Substitutions in a minibinder against a Phaeodactylibacter thioredoxin-like fold domain-containing protein

Target sequence: MTNTEIRLFGLGCNLSRNLHANMQRAAKELGLEVSIEEVSDIQEMMDLGITAIPALQIGEQVVASGRVLEVEEIKSLLRI

Starting minibinder: SEEEYRRQARDWLRLLRAYFAAIRELIEEGSSAEELRRQLNNARAFVESFRRKFPDYVDDPEFIEIERELLELARRVEEAIRELAAAQ

The predicted pose of the binder on its target:
């Protein structure tokens, strides 16, 4: 499955930055160019059913909420 | 729907608490005064939106506690901003 949009939900604190770095590292290791949009708007979080931050959305799917995914976990989510 | 409406109210409250916790982390990390003010204003706006969207919950004990937590958070943000200015 090819994922074309990545959104990271949080306020830019340490956990959010760690998730962002892991996401960038995973994309780099797979040779993917990604654009990560950081979202801090609660209404957008509620629209997606997100109730814990940081959270990660790949494509249409929220793949993590309330935790920082490891690089290898993210690589698995980015593969077909 | 009626059950979904109540679930949404509880989810809003849970997310508001997570949002407050994230602001507290920004304080501890020494975030800029501009960022702290922006996020506090967002939190205030979201609490006001809750009152508007879920009027039956304005007397709910959990929401009353959220309102108290927001006042405390606001005091901590203002204190943090003053400390940043003094360190300059």
């Amino acid at each position: 499955m090819t994922n074309t949009e990545i959104r990271l939900f949080g306020l830019g604190c340490n956990l959010s930055r760690n998730l962002h770095a892991n996401m960038q590292r995973a994309a780099k290791e797979l040779g993917l160019e990604v654009s990560i949009e950081e979202v801090s708007d609660i209404q957008e979080m509620m629209d997606l059913g997100i109730t814990a931050i940081p959270a990660l959305q790949i494509g249409e799917q929220v793949v993590a909420s309330g935790r920082v995914l490891e690089v290898e976990e993210i690589k698995s989510l980015l593969r077909i | 729907s009626e059950e979904e409406y109540r679930r949404q109210a509880r989810d809003w409250l849970r997310l508001l608490r997570a949002y407050f916790a994230a602001i507290r982390e920004l304080i501890e990390e020494g975030s800029s005064a501009e960022e702290l003010r922006r996020q506090l204003n967002n939190a205030r706006a979201f609490v006001e939106s809750f009152r508007r969207k879920f009027p039956d919950y304005v007397d709910d004990p959990e929401f009353i506690e959220i309102e108290r937590e927001l006042l405390e958070l606001a005091r901590r943000v203002e204190e943090a901003i003053r400390e940043l200015a003094a360190a300059q």

All structures and effects on binding described here are computational judgments, not measurements.

What does W12I/L15H do to the starting binder, whose W12 lies against the target's Q43 and M46, and whose L15 meets I42, M45, M46 and T51? The candidate is predicted to bind far worse. It cannot be placed reliably on the target. A polar histidine probably suits this largely hydrophobic patch poorly, though either substitution could be responsible.

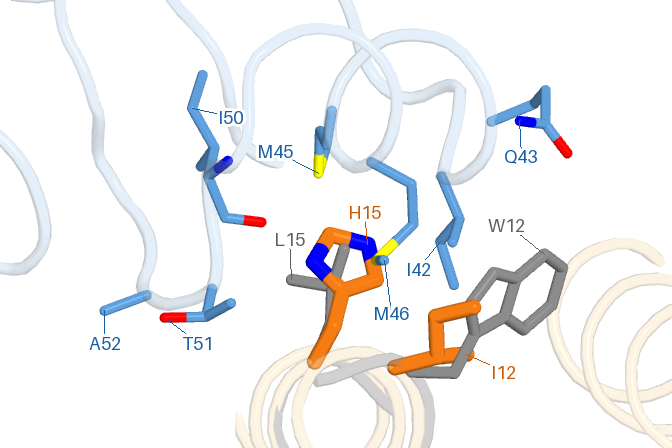
L15H and W12I, overlaid on the earlier pose, near target I42, Q43, M45, M46 and T51, with old side chains gray, new ones orange and target residues blue. Dashes in these pictures mark polar contacts in a single prediction; the description keeps to bonds found in a majority of the models.

How does A22M/E29S fare, given that A22 touches target L11, while E29 contacts C13, hydrogen-bonds to N14 and forms a salt bridge with R17? It ranks far worse. No dependable binding arrangement emerges. Methionine may crowd L11, and serine cannot form a salt bridge, but their effects are not separated.

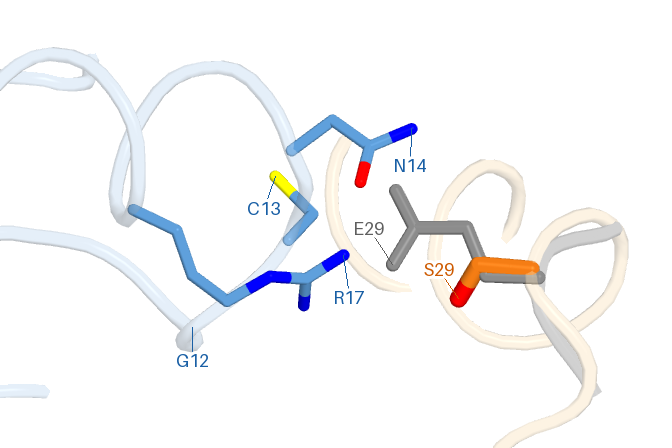
E29S, overlaid on the earlier pose, beside target G12, C13, N14 and R17.

What about R14T/E25Y, where the binder's R14 grazes target T51 and its E25 rests against C13? The predicted effect is negative. The candidate's position on the target is uncertain, so contacts cannot show which substitution is responsible.

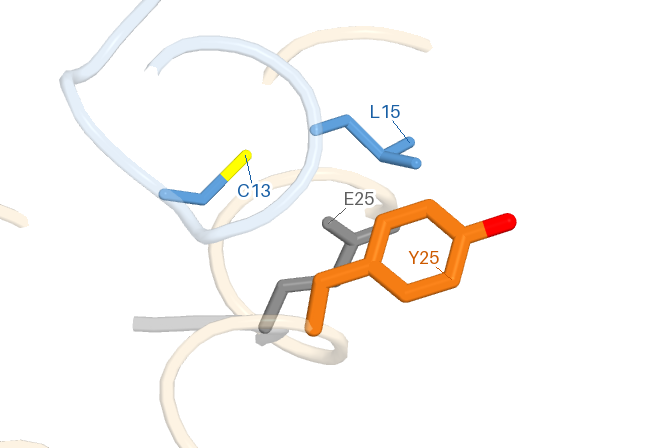
E25Y beside target C13 and L15.

What happens with W12H/S49R, which replaces the tryptophan on target Q43 and M46 and a second-helix serine with no consistent contact? This is a far better predicted binder, and it becomes the incumbent. H12 keeps the contact with M46 and R49 just reaches Q43. The binder's F46 gains target M46, while D11 loses it and E29 loses its side-chain contacts with N14. A smaller ring may let the helices settle more comfortably, or the long arginine may help, but neither can be credited alone.

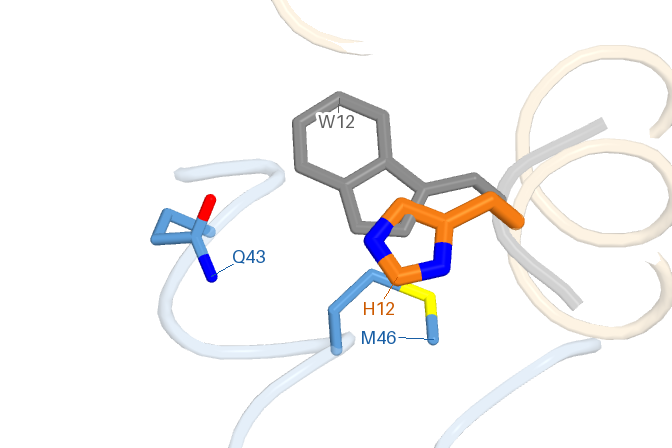
W12H beside target Q43 and M46.

How does the incumbent respond to L26Y, at a leucine lying against target L11 and C13? Predicted binding is far worse. The model offers no trustworthy placement. Since this is a lone substitution, the site appears to have little room for a large, rigid ring with a polar tip.

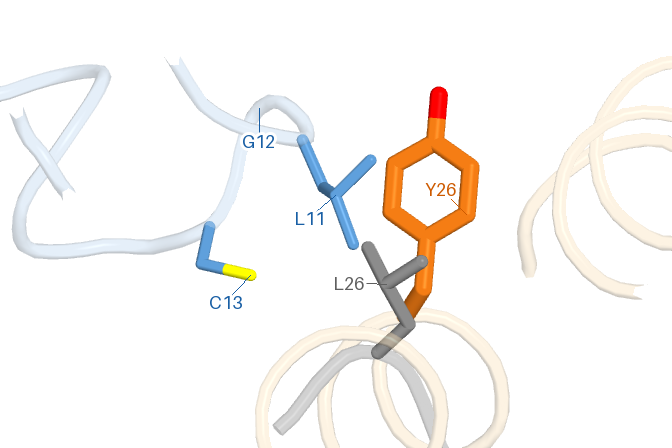
L26Y beside target L11, G12 and C13.

What comes of F46A/E69D, when the binder's F46 contacts target I42 and M46, and E69 on the third helix has no steady contact? The candidate ranks better, and both substitutions are carried forward. A46 retains I42, the binder's L15 gains target I50, and L16 gains target M46. Removing the ring may let the first helix sit closer. D69 still makes no steady contact, although its contribution is not tested separately.

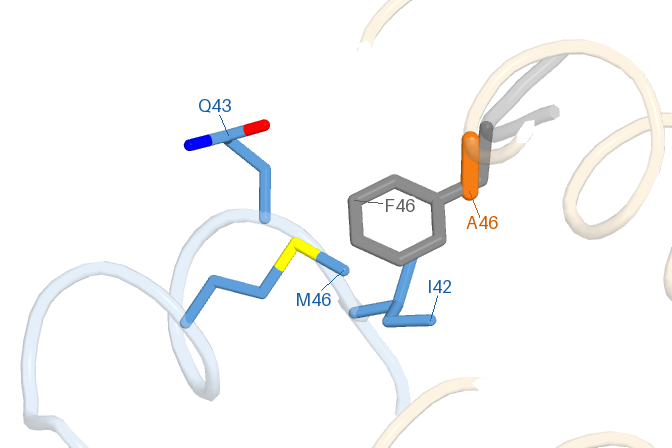
F46A beside target I42, Q43 and M46.

Next, what does I23L/L26E do, with I23 only brushing target L11 and L26 covering L11 and C13? Its predicted effect is strongly negative. L23 remains marginal, while E26 loses L11 and scarcely reaches C13, which the binder's E29 also stops touching. Putting a charge where leucine covered a nonpolar surface is the likelier cause.

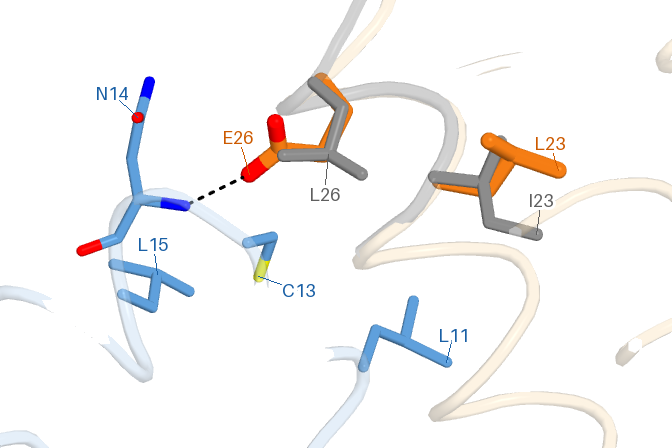
L26E and I23L near target L11, C13, N14 and L15, with the old binder overlaid on the new pose.

What is the effect of E25S, which shortens the glutamate resting on target C13? The ranking is essentially unchanged, so the incumbent stays. Serine still touches C13, and the binder's E29 regains its side-chain hydrogen bond to N14. Neither the length nor the charge of E25 seems essential.

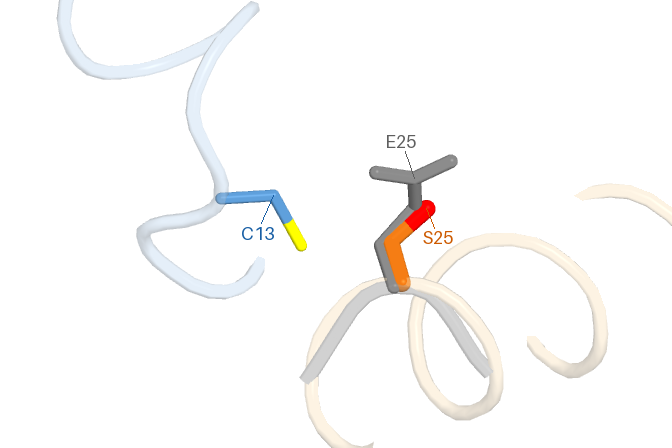
E25S beside target C13.

And R49T, at an arginine that in the incumbent both leans on target Q43 and hydrogen-bonds to it? The candidate is a poorer predicted binder. Threonine makes only a glancing contact with Q43. Although it can form hydrogen bonds, it is probably too short to make this one.

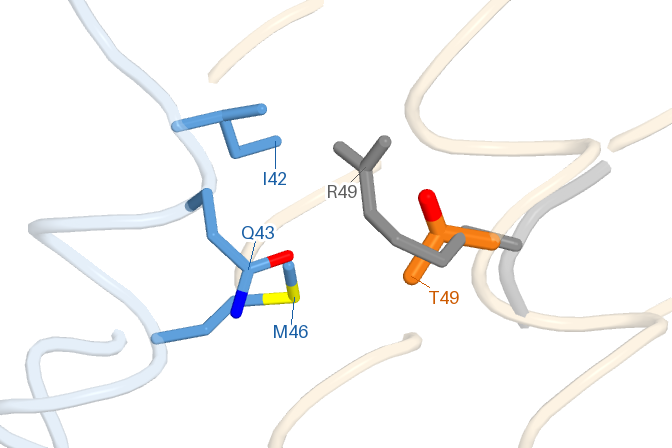
R49T beside target I42, Q43 and M46.

How does A22L/L26P turn out, when both original residues touch target L11 and L26 also meets C13? It ranks far below the incumbent. There is no reliable model of how it would sit. Proline tends to disrupt a helix, and leucine may overfill the space that alanine occupied, so either could account for this.

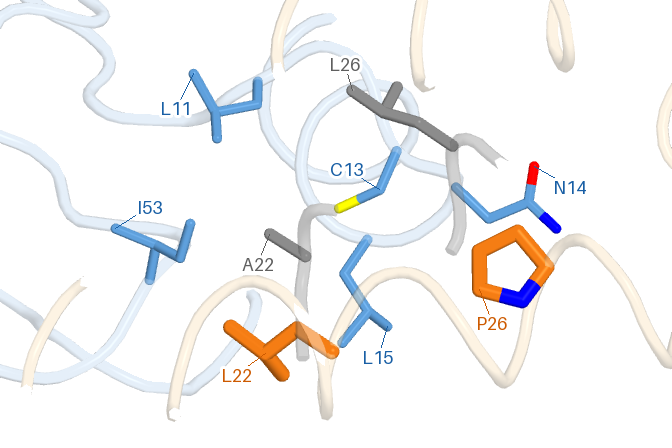
A22L and L26P near target L11, C13, N14, L15 and I53.

What follows from R14G/Y19F, where R14 now lies against target T51, and Y19 contacts L11 and I42 while hydrogen-bonding to the backbone of S40? The binder is predicted to bind far worse. F19 keeps both hydrophobic contacts but has no hydroxyl for S40. G14 hardly reaches T51, and the binder's L15 loses target I50. The missing hydrogen bond may matter, as may glycine's tendency to loosen a helix.

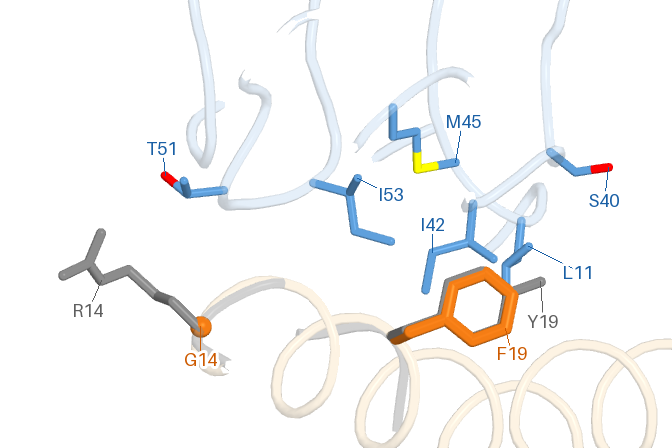
Y19F and R14G near target L11, S40, I42, M45, T51 and I53.

What about L16I/Y19F, which changes the same tyrosine along with the leucine touching target M46? This candidate also ranks far worse. I16 keeps M46 and F19 keeps L11 and I42, but the bond to S40 is absent and the binder's R14 loses T51. The two candidates share Y19F, which points to the hydroxyl as important, although that substitution is never tried alone.

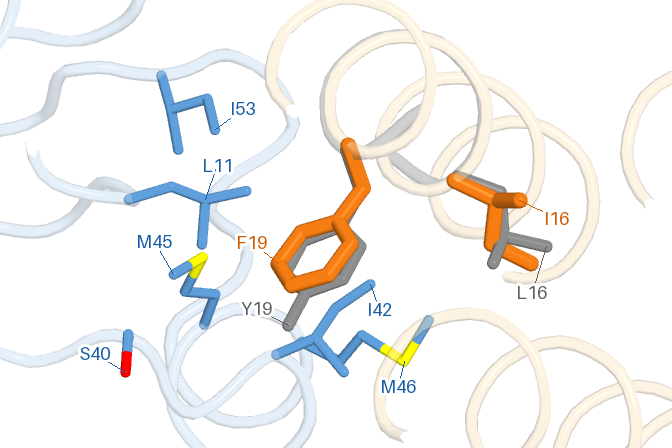
Y19F and L16I near target L11, S40, I42, M45, M46 and I53.

What does A46R do at the binder alanine that sits against target I42? The predicted effect is negative, and large. Arginine keeps I42 and hydrogen-bonds to the backbone of S40, and other contacts appear, including a hydrogen bond from binder K53 to target Q43. However, L15 loses target M46 and I50, and L16 loses target M46. A bulky residue here seems to disturb the hydrophobic center at a cost that new hydrogen bonds do not repay.

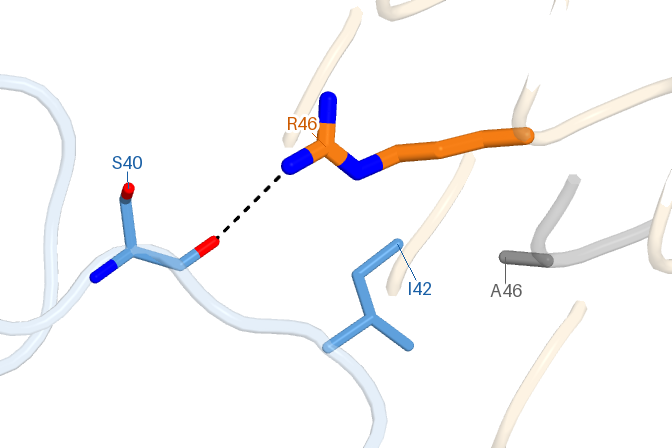
A46R beside target S40 and I42.

How does A18Q/N42H compare, given that A18 only skims target T51, A52 and I53, and N42 skims I42? It ranks about level with the incumbent and is not kept. Q18 contacts A52 and hydrogen-bonds to the backbone of I53, H42 meets D41, L16 gains I42, and Q39 bonds to S40. Meanwhile the binder's R14 loses T51, and L15 loses M45 and I50. The gains and losses may simply cancel.

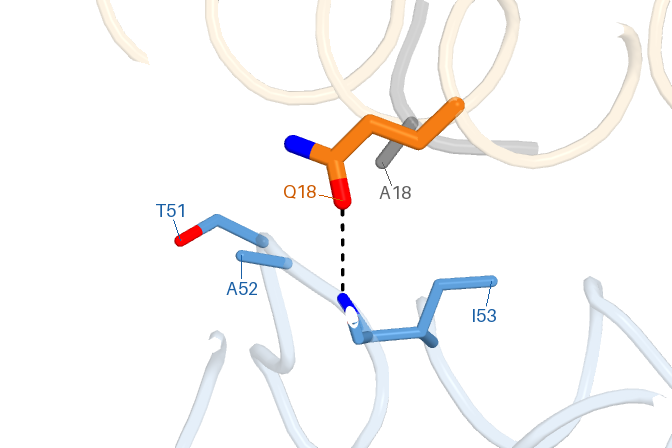
A18Q beside target T51, A52 and I53.

What happens under A22M/L26M, which places methionines at the alanine on target L11 and the leucine on L11 and C13? The result is a far poorer predicted binder. M22 reaches L11, C13 and I53, and M26 keeps leucine's partners, so the contacts do not explain the drop. Crowding, or the cost of holding two flexible side chains still, is a possibility.

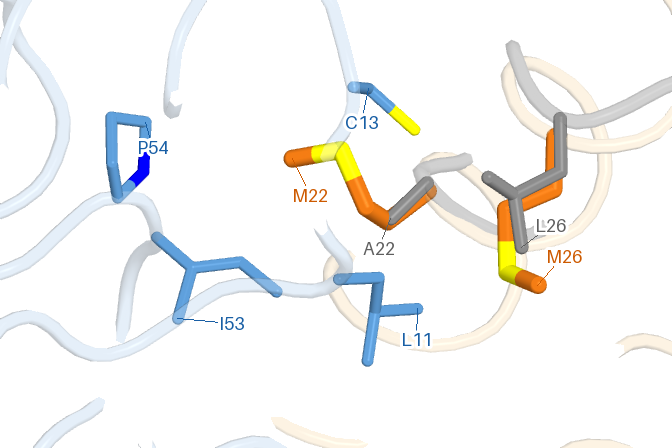
A22M and L26M near target L11, C13, I53 and P54.

What if R49L replaces the arginine that touches and hydrogen-bonds to target Q43? It is predicted to bind worse. Leucine still lies against Q43 but cannot bond to it. Taken with the threonine result, this suggests that the position needs both reach and a hydrogen-bonding tip.

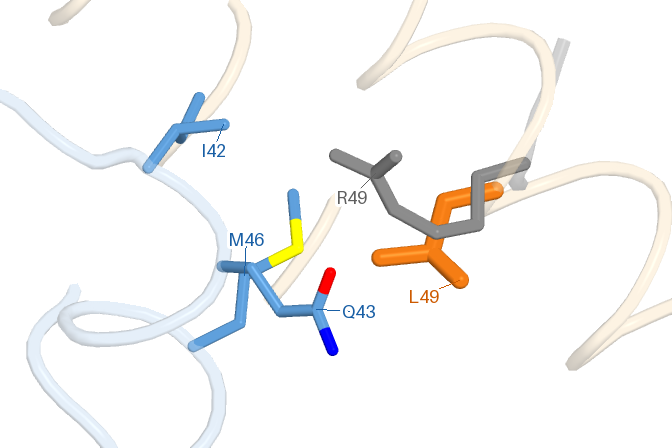
R49L beside target I42, Q43 and M46.

Where does D11K/A22F land, with the binder's D11 touching target T51 and its A22 touching L11? It ranks far worse. The binder shifts on the target, with K11 still on T51 and F22 meeting L11 and S40. Some contacts form elsewhere, but L15 loses target M46 and I50, and R14 loses T51. The ring may wedge the binder out of position, though the charge reversal could also contribute.

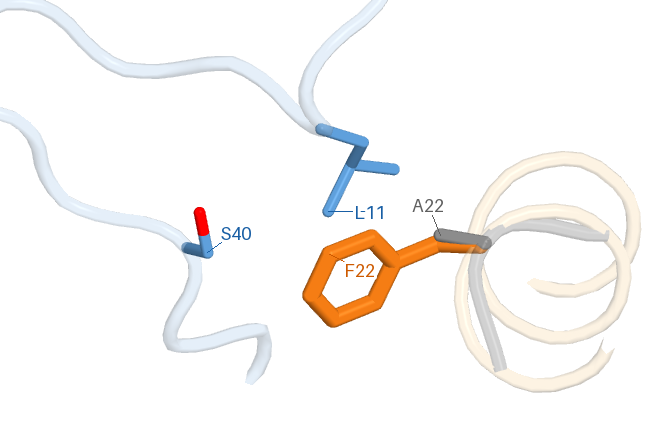
A22F beside target L11 and S40, with the old binder overlaid on the new pose.

What does Q39I bring to the second-helix glutamine that rests against target L11? The predicted effect is positive, making this candidate the incumbent. Isoleucine keeps the L11 contact, and the only listed contact to go is that of binder E29 with C13. The contacts alone do not account for the gain, but a nonpolar side chain is probably a better neighbor for leucine than an amide is.

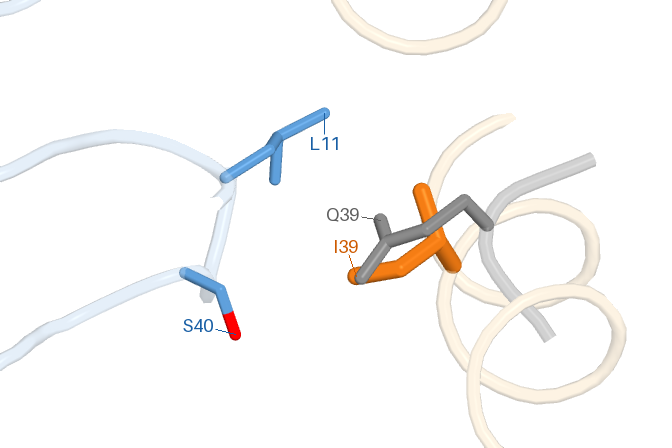
Q39I beside target L11 and S40.

How does E25S behave alongside I39, with E25 still lying against target C13? Predicted binding is about the same, and the substitution is not adopted. S25 keeps C13, and the binder's E29 recovers C13 and its side-chain hydrogen bond to N14, while L26 loses L11. Once more, serine appears tolerated without offering an advantage.

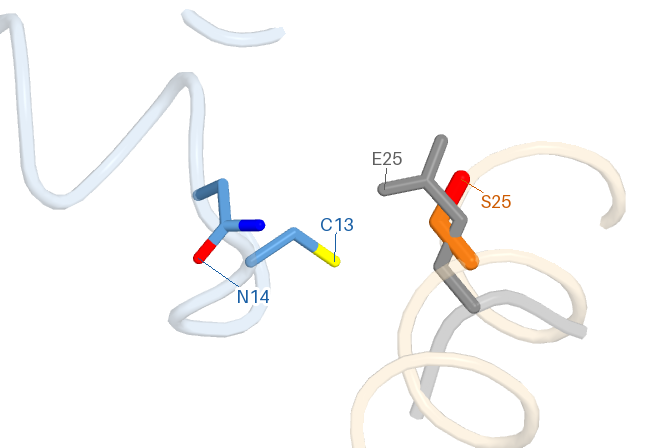
E25S beside target C13 and N14.

The best design overall carries W12H/Q39I/F46A/S49R/E69D. It is a far better predicted binder than the starting design, and its interface is modelled with confidence.

Final minibinder: SEEEYRRQARDHLRLLRAYFAAIRELIEEGSSAEELRRILNNARAAVERFRRKFPDYVDDPEFIEIERDLLELARRVEEAIRELAAAQ

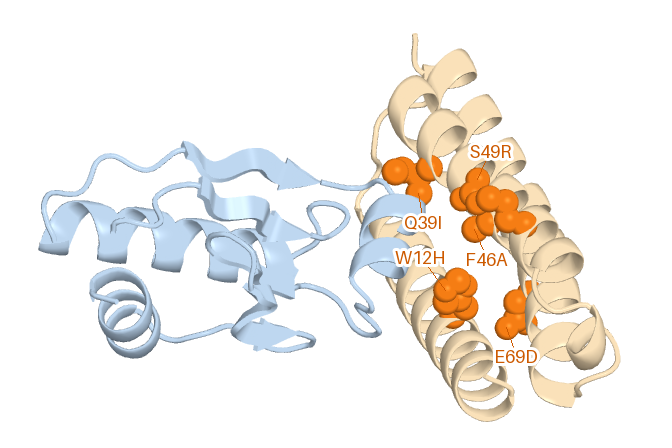
The whole final complex, with the target pale blue, the binder pale orange and the side chains that differ from the start as orange spheres.

What does this target want from a binder? The predictions favor close hydrophobic coverage of two neighboring patches. On one, the binder's L15 meets target I42, M45, M46, I50 and T51, supported by H12 and L16 on M46 and a small A46 on I42. On the other, the binder's A22, L26 and I39 surround target L11, with L26 also covering C13. Alanine at 22 and medium-sized aliphatic side chains at 26 and 39 are preferred. Y19 spans both patches.

The predictions also favor a few well-placed polar groups, notably the binder's Y19 hydroxyl on the backbone of target S40 and the long R49 reaching Q43. The final model also has a salt bridge from binder E29 to target R17 and a hydrogen bond from binder R38 to S40, though neither is tested in isolation. Position 25 accepts glutamate or serine.

The clearest things to avoid, according to the predictions, are tyrosine at binder position 26, arginine at 46, and a short or nonpolar residue at 49. Evidence from paired substitutions also argues against enlarging A22, putting charge or proline at 26, making L15 polar, or removing the hydroxyl of Y19. Extra contacts do not by themselves improve predicted binding, especially when they come at the expense of those made by L15.